Reshaping a nanobody against a bacterial peptidase domain

The surface this nanobody covered was formed mainly by two helices, with exposed aromatic and aliphatic side chains among charged ones and loops at the edge. It belonged to a bacterial Peptidase M15A C-terminal domain-containing protein. All structures and binding effects here were model predictions, and experiments might show otherwise.

Target sequence: MILKEGVRTLGVSRELIIAFIIVNEVFRYFDYQFVVTSITDSKHSYKSLHYSGNAFDLRTRHIKDSKIIETIVNVIKERLGKDYDVVLEPDHIHIEYQPVF

Starting nanobody: DVQLVESGGGLVQAGGSLGLSCAASGTTSRFLGMGWYRQAPGKQREMVATSFAFGVTKYADSAKGRFTISRDNAKNTVYLQMNSLKPEDTAVYYCNYERINGDLGSEDYWGQGTQVTVSS

Backbone model:
């Protein structure tokens, strides 16, 4: 796992640490770099949990093939389960802890 | 360089069951997914079920609850158990194998197809 320069980890939740571990395993299997580009300060959505340390973005621009990206997304969604939102955006994947209580 | 050998298929009455299998040879370790597509006359080929890496499975809505995909990684073989078959399941069923080929991206391999016919 690589943190993009300027990414802060202060206030990262336990649930996000679990997500990092699972996502890192998936990226290692497919032999792509897992690069975290945002954790707590994202302008993608003002309602995003990035501010609370419950969401992060990861880079996809180094993966040119959309079938590989789709497979990664499907695997991550299944392994994280229903308490996480996994959203494919044009140049990153957004992952957010969104439990239903 | 990947070869797929499909088996199963045939004629079955509505409500019956069939099992399909597909063995892959010449495979590599950079596996993406393996599964089944089908094509009925005059229709586009559609995904039925896919087994991805990490044991993740995906089903078409028409297959959910009736079809079960499984994979034997030691044999590089995927199976499709089809239960409660309907006449609309009649199609040629194709095995698909997907892998990552280094920096070239994803590659698809296809079987020759096997006919499944469900009579009413």
């Amino acid at each position: 796992m690589i943190l993009k320069e300027g990414v802060r980890t202060l206030g990262v939740s336990r649930e996000l640490i679990i997500a990092f571990i699972i996502v890192n395993e998936v990226f290692r299997y497919f032999d792509y770099q897992f690069v975290v580009t945002s954790i707590t300060d994202s302008k993608h959505s003002y309602k995003s949990l990035h501010y609370s340390g419950n969401a992060f973005d990861l880079r996809t621009r180094h993966i040119k093939d959309s079938k590989i990206i789709e497979t990664i997304v499907n695997v991550i969604k299944e392994r994280l389960g229903k308490d996480y939102d996994v959203v494919l955006e044009p140049d990153h994947i957004h992952i957010e802890y969104q439990p239903v209580f | 360089d990947v070869q797929l050998v499909e088996s199963g298929g045939g004629l079955v009455q509505a409500g019956g069951s069939l099992g399909l299998s597909c063995a892959a040879s010449g495979t590599t370790s950079r596996f993406l997914g393996m599964g089944w597509y089908r094509q009925a006359p005059g229709k586009q080929r559609e995904m039925v079920a896919t087994s991805f890496a990490f044991g993740v499975t995906k089903y078409a809505d028409s297959a959910k609850g009736r079809f079960t995909i499984s994979r034997d990684n030691a044999k590089n073989t995927v199976y499709l158990q089809m239960n409660s078959l309907k006449p609309e399941d009649t199609a040629v069923y194709y095995c698909n194998y997907e892998r990552i080929n280094g920096d070239l991206g994803s590659e698809d391999y296809w079987g020759q197809g096997t006919q499944v016919t469900v009579s009413s």

Residues were numbered sequentially along each chain, not by an antibody scheme. Every change was made in the binder, on the best design so far.

1. The first mutant combined L32K, I100L and S106H. Leu32 in CDR1 had rested on target Phe30 and Thr71; in CDR3, Ile100 had met target Phe30 and Ile68, and Ser106 had hydrogen-bonded to target Asp65. Per the model, binding fell sharply from the start. No reliable pose emerged, perhaps because lysine brought charge onto a nonpolar patch.

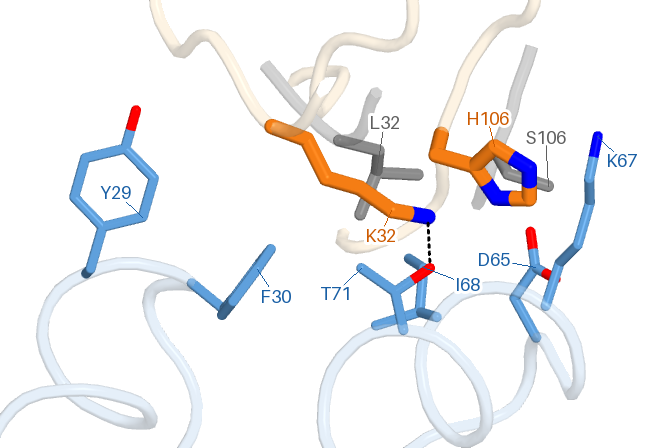
L32K and S106H near target Phe30, Asp65 and Thr71, with old side chains gray, new ones orange and target residues blue. These views use one predicted model apiece and draw its polar contacts as dashes; a bond that most other predictions lack is treated as absent in the text.

2. R30K replaced a CDR1 arginine that had formed a salt bridge with target Asp31. Adding it was expected to leave binding about the same, and it was not kept. Lysine lay against target Tyr29, whose backbone hydrogen-bonded to both Lys30 and the binder's Phe31 backbone, plausibly an even trade.

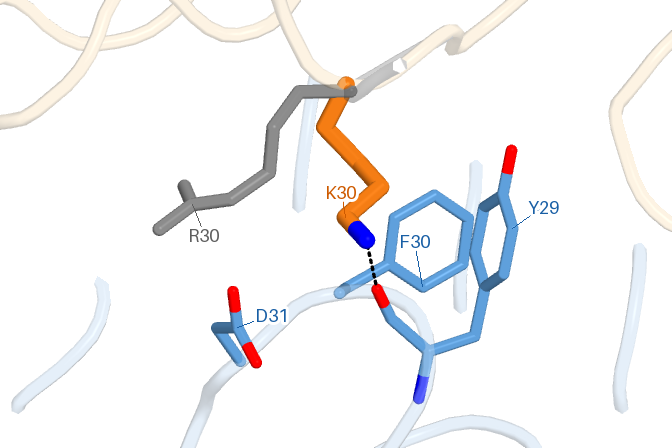
R30K beside target Tyr29 and Asp31.

3. F54W enlarged a CDR2 ring that had touched target Glu25, Val26, Tyr29, Val75 and Arg79. The mutant's predicted binding ranked below the starting design's. Tryptophan kept all those partners except Glu25, suggesting that the larger ring fitted less well between the helices.

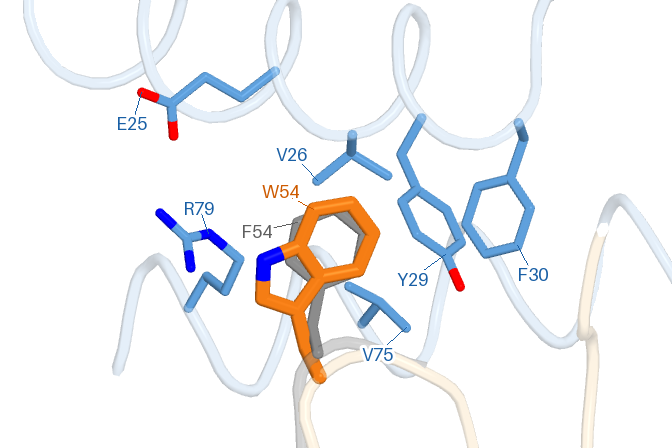
F54W among target Glu25, Val26, Tyr29, Val75 and Arg79.

4. V56M lengthened a CDR2 side chain that had sat against target Val75 and Glu78. On this prediction, binding became much weaker. The complex could not be placed with confidence; the site may have needed a compact nonpolar residue.

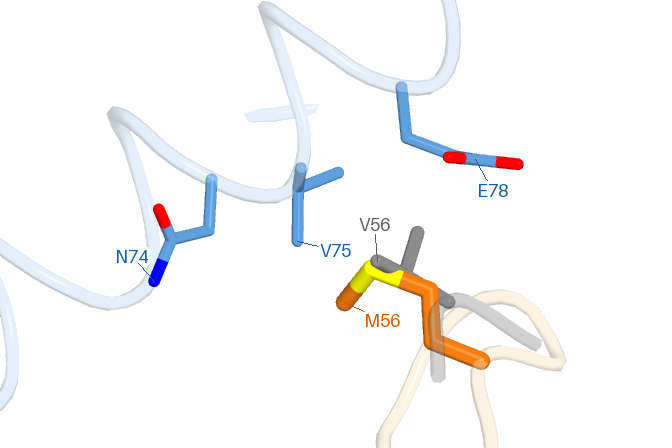
V56M near target Val75 and Glu78.

5. Next came A53P, I100V and G105E. Ala53 in CDR2 had touched target Tyr29 and Phe30, Ile100 had met target Phe30 and Ile68, and Gly105 in CDR3 had grazed target Asp65 and Ile68. Set against the start, the mutant's computed binding was superior, and all three changes were kept. Pro53 retained only Tyr29, while Val100 and Glu105 inherited their predecessors' contacts. The binder's Phe31 and Leu104 gained backbone hydrogen bonds to target Tyr29 and Tyr32 respectively, and Leu104 also leaned on Tyr32. The loops may have settled differently, though no single change could be credited.

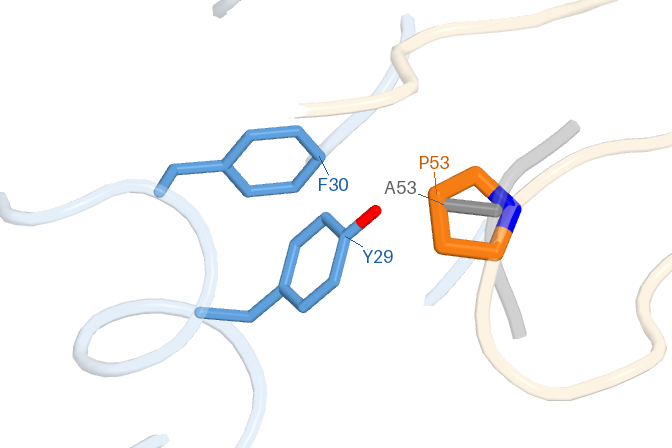
A53P beside target Tyr29 and Phe30.

6. R30K returned on this new background, where Arg30 still paired with target Asp31. Modelled binding moved upward, and lysine stayed. It again exchanged the salt bridge for contact with target Tyr29. Its value apparently depended on the surrounding changes, but the contacts did not explain how.

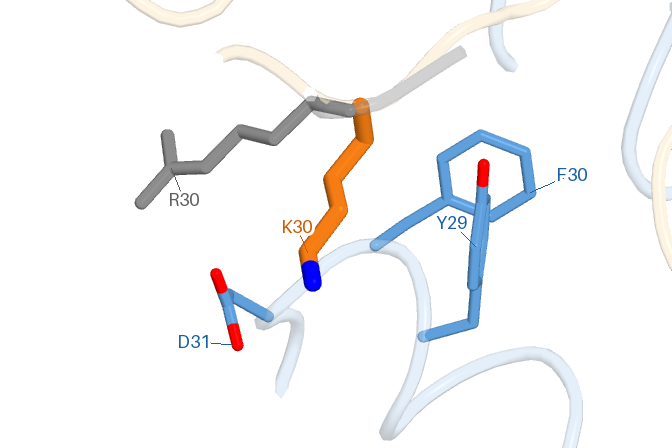
R30K with target Tyr29, Phe30 and Asp31.

7. F31I and E98D altered Phe31 in CDR1, whose backbone had bonded to target Tyr29, and Glu98 in CDR3, which had formed a salt bridge with target Lys67. They were expected to make little difference to binding and were set aside. Both interactions survived, and Asp98 also rested against Lys67. Presumably the backbone bond did not need a ring, and the shorter acid still reached.

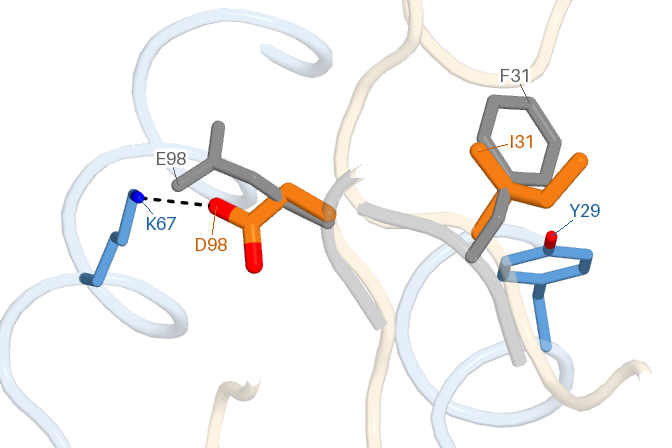
F31I and E98D with target Tyr29 and Lys67.

8. L32H, F52S and V100N came together. Leu32 and Val100 had shared target Phe30 and Ile68, Leu32 also reaching Thr71, while Phe52 in CDR2 had brushed target Thr71 and Val75. As a predicted binder, this mutant ranked far below the best design so far. It had no dependable pose, probably because polar side chains covered this greasy surface poorly.

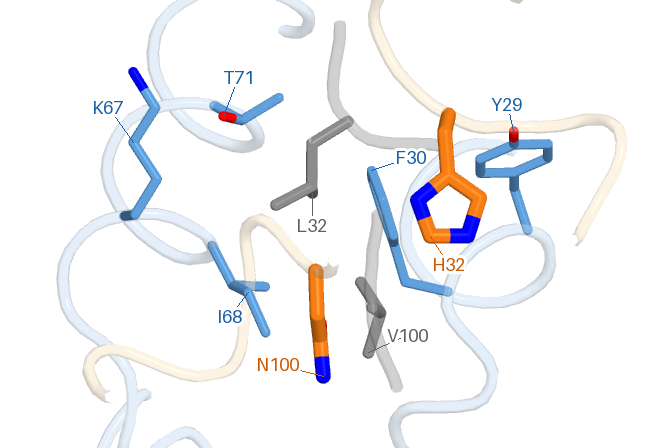
L32H and V100N, laid onto the earlier design's pose, near target Phe30, Ile68 and Thr71.

9. This mutant carried F31Q, L32Y and V56I. Phe31 had bonded through its backbone to target Tyr29, Leu32 had covered target Phe30, Ile68 and Thr71, and Val56 had met target Val75 and Glu78. The prediction was much weaker binding. Gln31 kept the bond, but Tyr32 lost Ile68, Ile56 traded Val75 for Arg79, and the binder's Ser106 shifted from target Lys67 to Ile68. Extra bulk may have disturbed the nonpolar fit.

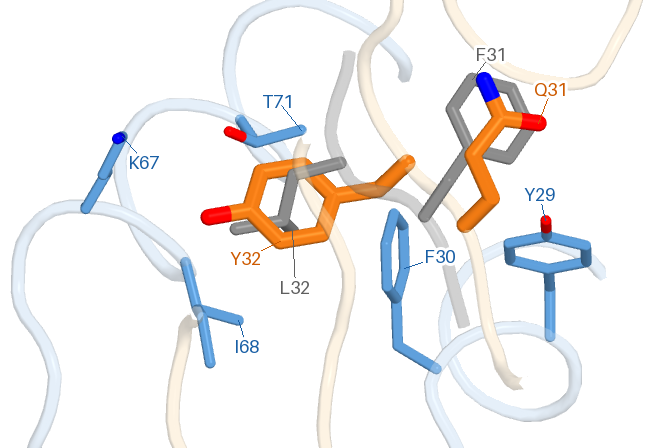
L32Y and F31Q near target Tyr29, Phe30, Ile68 and Thr71.

10. F52L and L104K replaced Phe52, which had only skimmed target Thr71 and Val75, and Leu104 in CDR3, which had leaned on target Tyr32. Against the best design so far, computed binding was superior, and both were carried forward. Leu52 settled onto Val75, while Lys104 kept Tyr32 and hydrogen-bonded to the backbone of target Asp31. Either the snugger leucine or lysine's added donor could have helped.

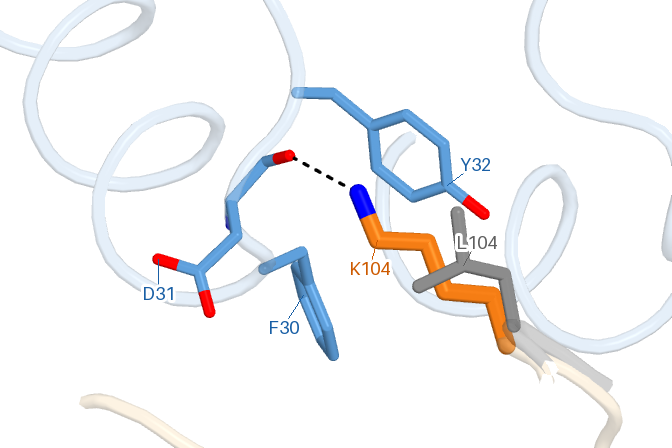
L104K beside target Asp31 and Tyr32.

11. L52I, K104E and E105D followed. Leu52 had touched target Val75, Lys104 had held target Asp31 and Tyr32, and Glu105 had grazed target Asp65 and Ile68. Per the model, binding dropped steeply. Ile52 added target Thr71 and the binder's Lys30 paired with Asp31, but Glu104 lost both partners and, like Asp105, merely brushed Asp65. Glutamate could not donate lysine's hydrogen bond and may have been repelled by the target's acids.

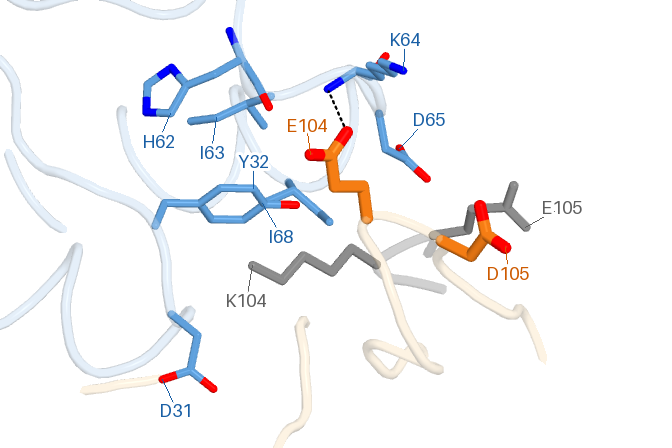
K104E and E105D near target Asp31, Tyr32 and Asp65.

12. L52M, V56T and K104V changed Leu52 on target Val75, Val56 on target Val75 and Glu78, and Lys104 on target Asp31 and Tyr32. Adding them was expected to weaken binding greatly. No trustworthy pose remained, so a hydroxyl beside Val75 and the missing lysine donor were only possible causes.

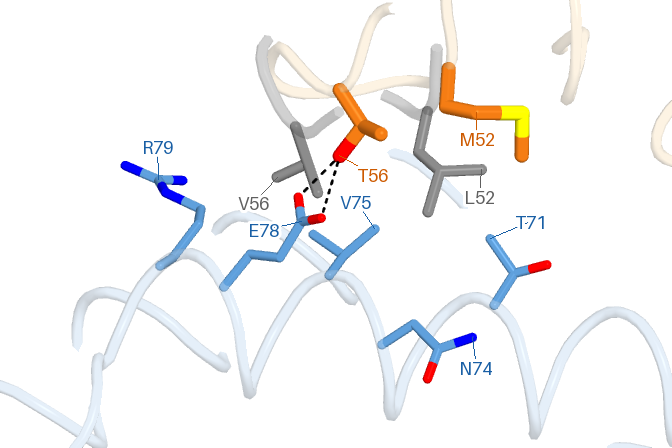
V56T and L52M near target Thr71, Val75 and Glu78.

13. K58L and K104R replaced Lys58 in CDR2, which had scarcely reached target Asn74, and Lys104, the partner of target Asp31 and Tyr32. In predicted binding the mutant ranked alongside the best design so far, and it was not adopted. Arg104 reproduced lysine's contacts, as another long, positive donor might. Leu58 lay against target Asn74 and Glu78 without evident net benefit.

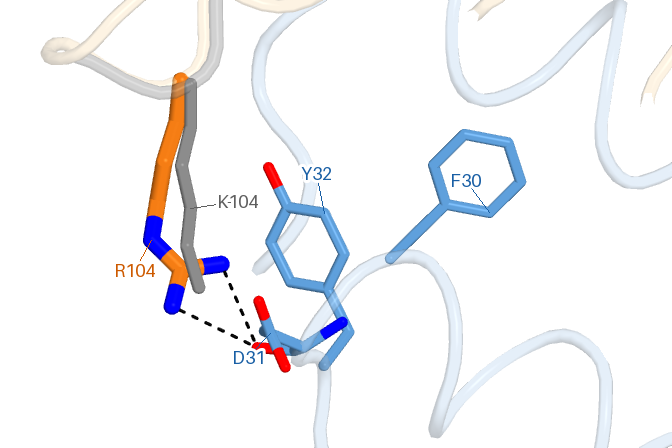
K104R beside target Asp31 and Tyr32.

14. Then came K30I, L52T and E98K. Lys30 had engaged target Tyr29, Leu52 target Val75, and Glu98 target Lys67. On this prediction, binding became far weaker. Ile30 touched target Tyr29 and Phe30 without a hydrogen bond, Thr52 made only glancing contact, and Lys98 had no steady partner. The binder's Phe54 lost target Glu25, and its Val100 lost target Phe30. Looser packing and repulsion from Lys67 plausibly outweighed the gains, which included salt bridges from binder Lys104 and Asp108 to target Asp31 and Lys67.

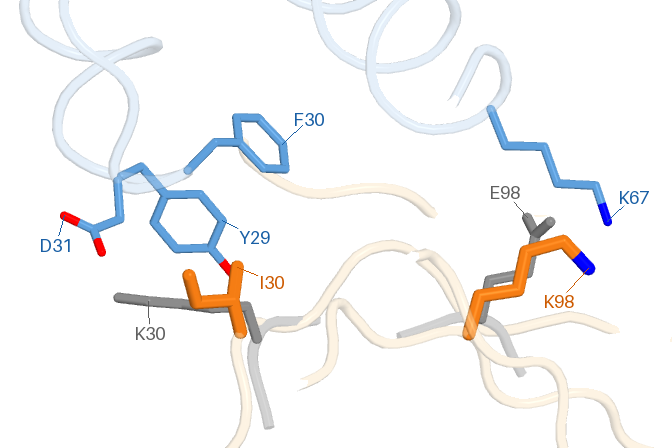
K30I and E98K near target Tyr29, Phe30 and Lys67.

15. E98Y and S106N replaced Glu98, paired with target Lys67, and Ser106, which had touched that lysine and bonded to target Asp65 through both backbone and side chain. Set against the best design so far, computed binding was inferior. Both new residues bonded to Asp65 and Tyr98 lay on Lys67, but that salt bridge and backbone bond disappeared. The binder's Val100 lost target Ile68, and its Lys104 lost target Asp31 and Tyr32, suggesting that larger side chains had displaced CDR3.

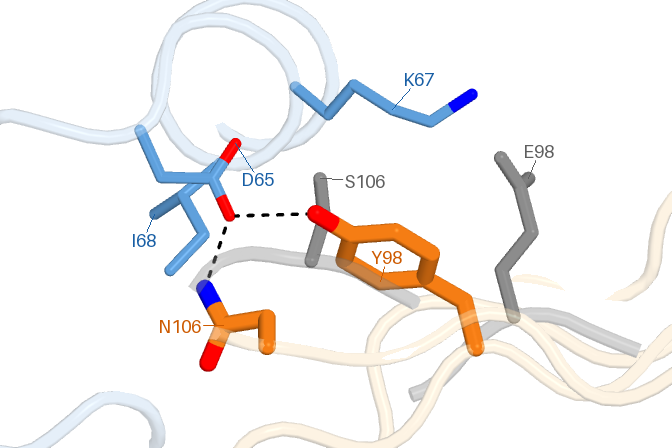
S106N and E98Y near target Asp65, Lys67 and Ile68.

16. This mutant joined K58L, E98Q and D108E. Lys58 had grazed target Asn74, Glu98 had paired with target Lys67, and Asp108 in CDR3 had lacked a steady partner. Modelled binding moved upward, and all three were kept. Leu58 rested on target Asn74 and Glu78, Gln98 only brushed Lys67, Glu108 stayed free, and the binder's Lys104 gained packing against target Asp31. Because K58L had brought no net gain alongside K104R, the benefit may have depended on the combination.

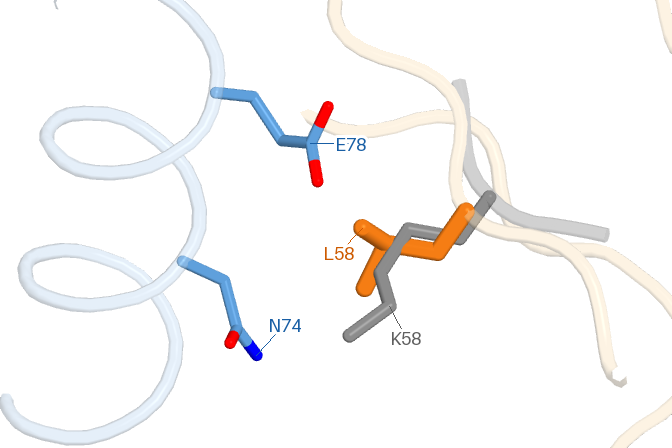
K58L beside target Asn74 and Glu78.

That mutant was the best overall, with a confidently modelled interface and predicted binding far better than the start's. It carried R30K, F52L, A53P, K58L, E98Q, I100V, L104K, G105E and D108E.

Final nanobody: DVQLVESGGGLVQAGGSLGLSCAASGTTSKFLGMGWYRQAPGKQREMVATSLPFGVTLYADSAKGRFTISRDNAKNTVYLQMNSLKPEDTAVYYCNYQRVNGDKESEEYWGQGTQVTVSS

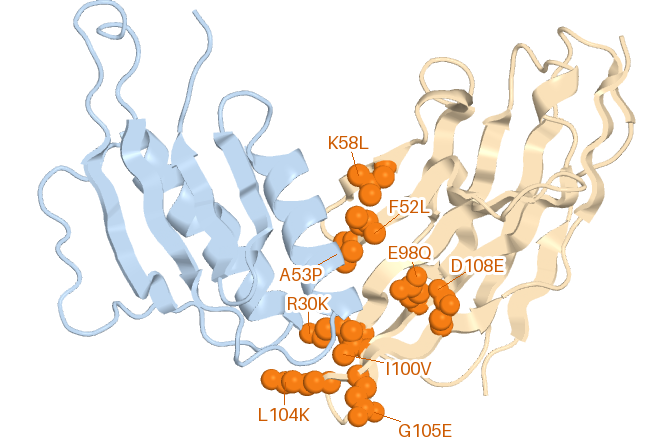
The final complex, with the target pale blue, the binder pale orange and side chains that differ from the start as orange spheres.

So what did this target want? The predictions favored a closely fitted nonpolar center: binder Leu32 and Val100 over target Phe30 and Ile68, binder Phe54 between the helices, and binder Leu52 and Val56 on target Val75, with Leu58 alongside. At the rim, they favored binder Lys30, Pro53 and the backbone of position 31 around target Tyr29, a long, positive donor at binder position 104 for target Asp31 and Tyr32, and a small serine at 106 for target Asp65. The salt bridge from binder position 98 appeared dispensable.

The predictions disfavored tryptophan at binder position 54 and methionine at 56, each tested alone. Less certainly, because the changes came in groups, they disfavored polar or bulky residues at 32, polar ones at 52, 56 and 100, an acid at 104, and lysine or tyrosine at 98.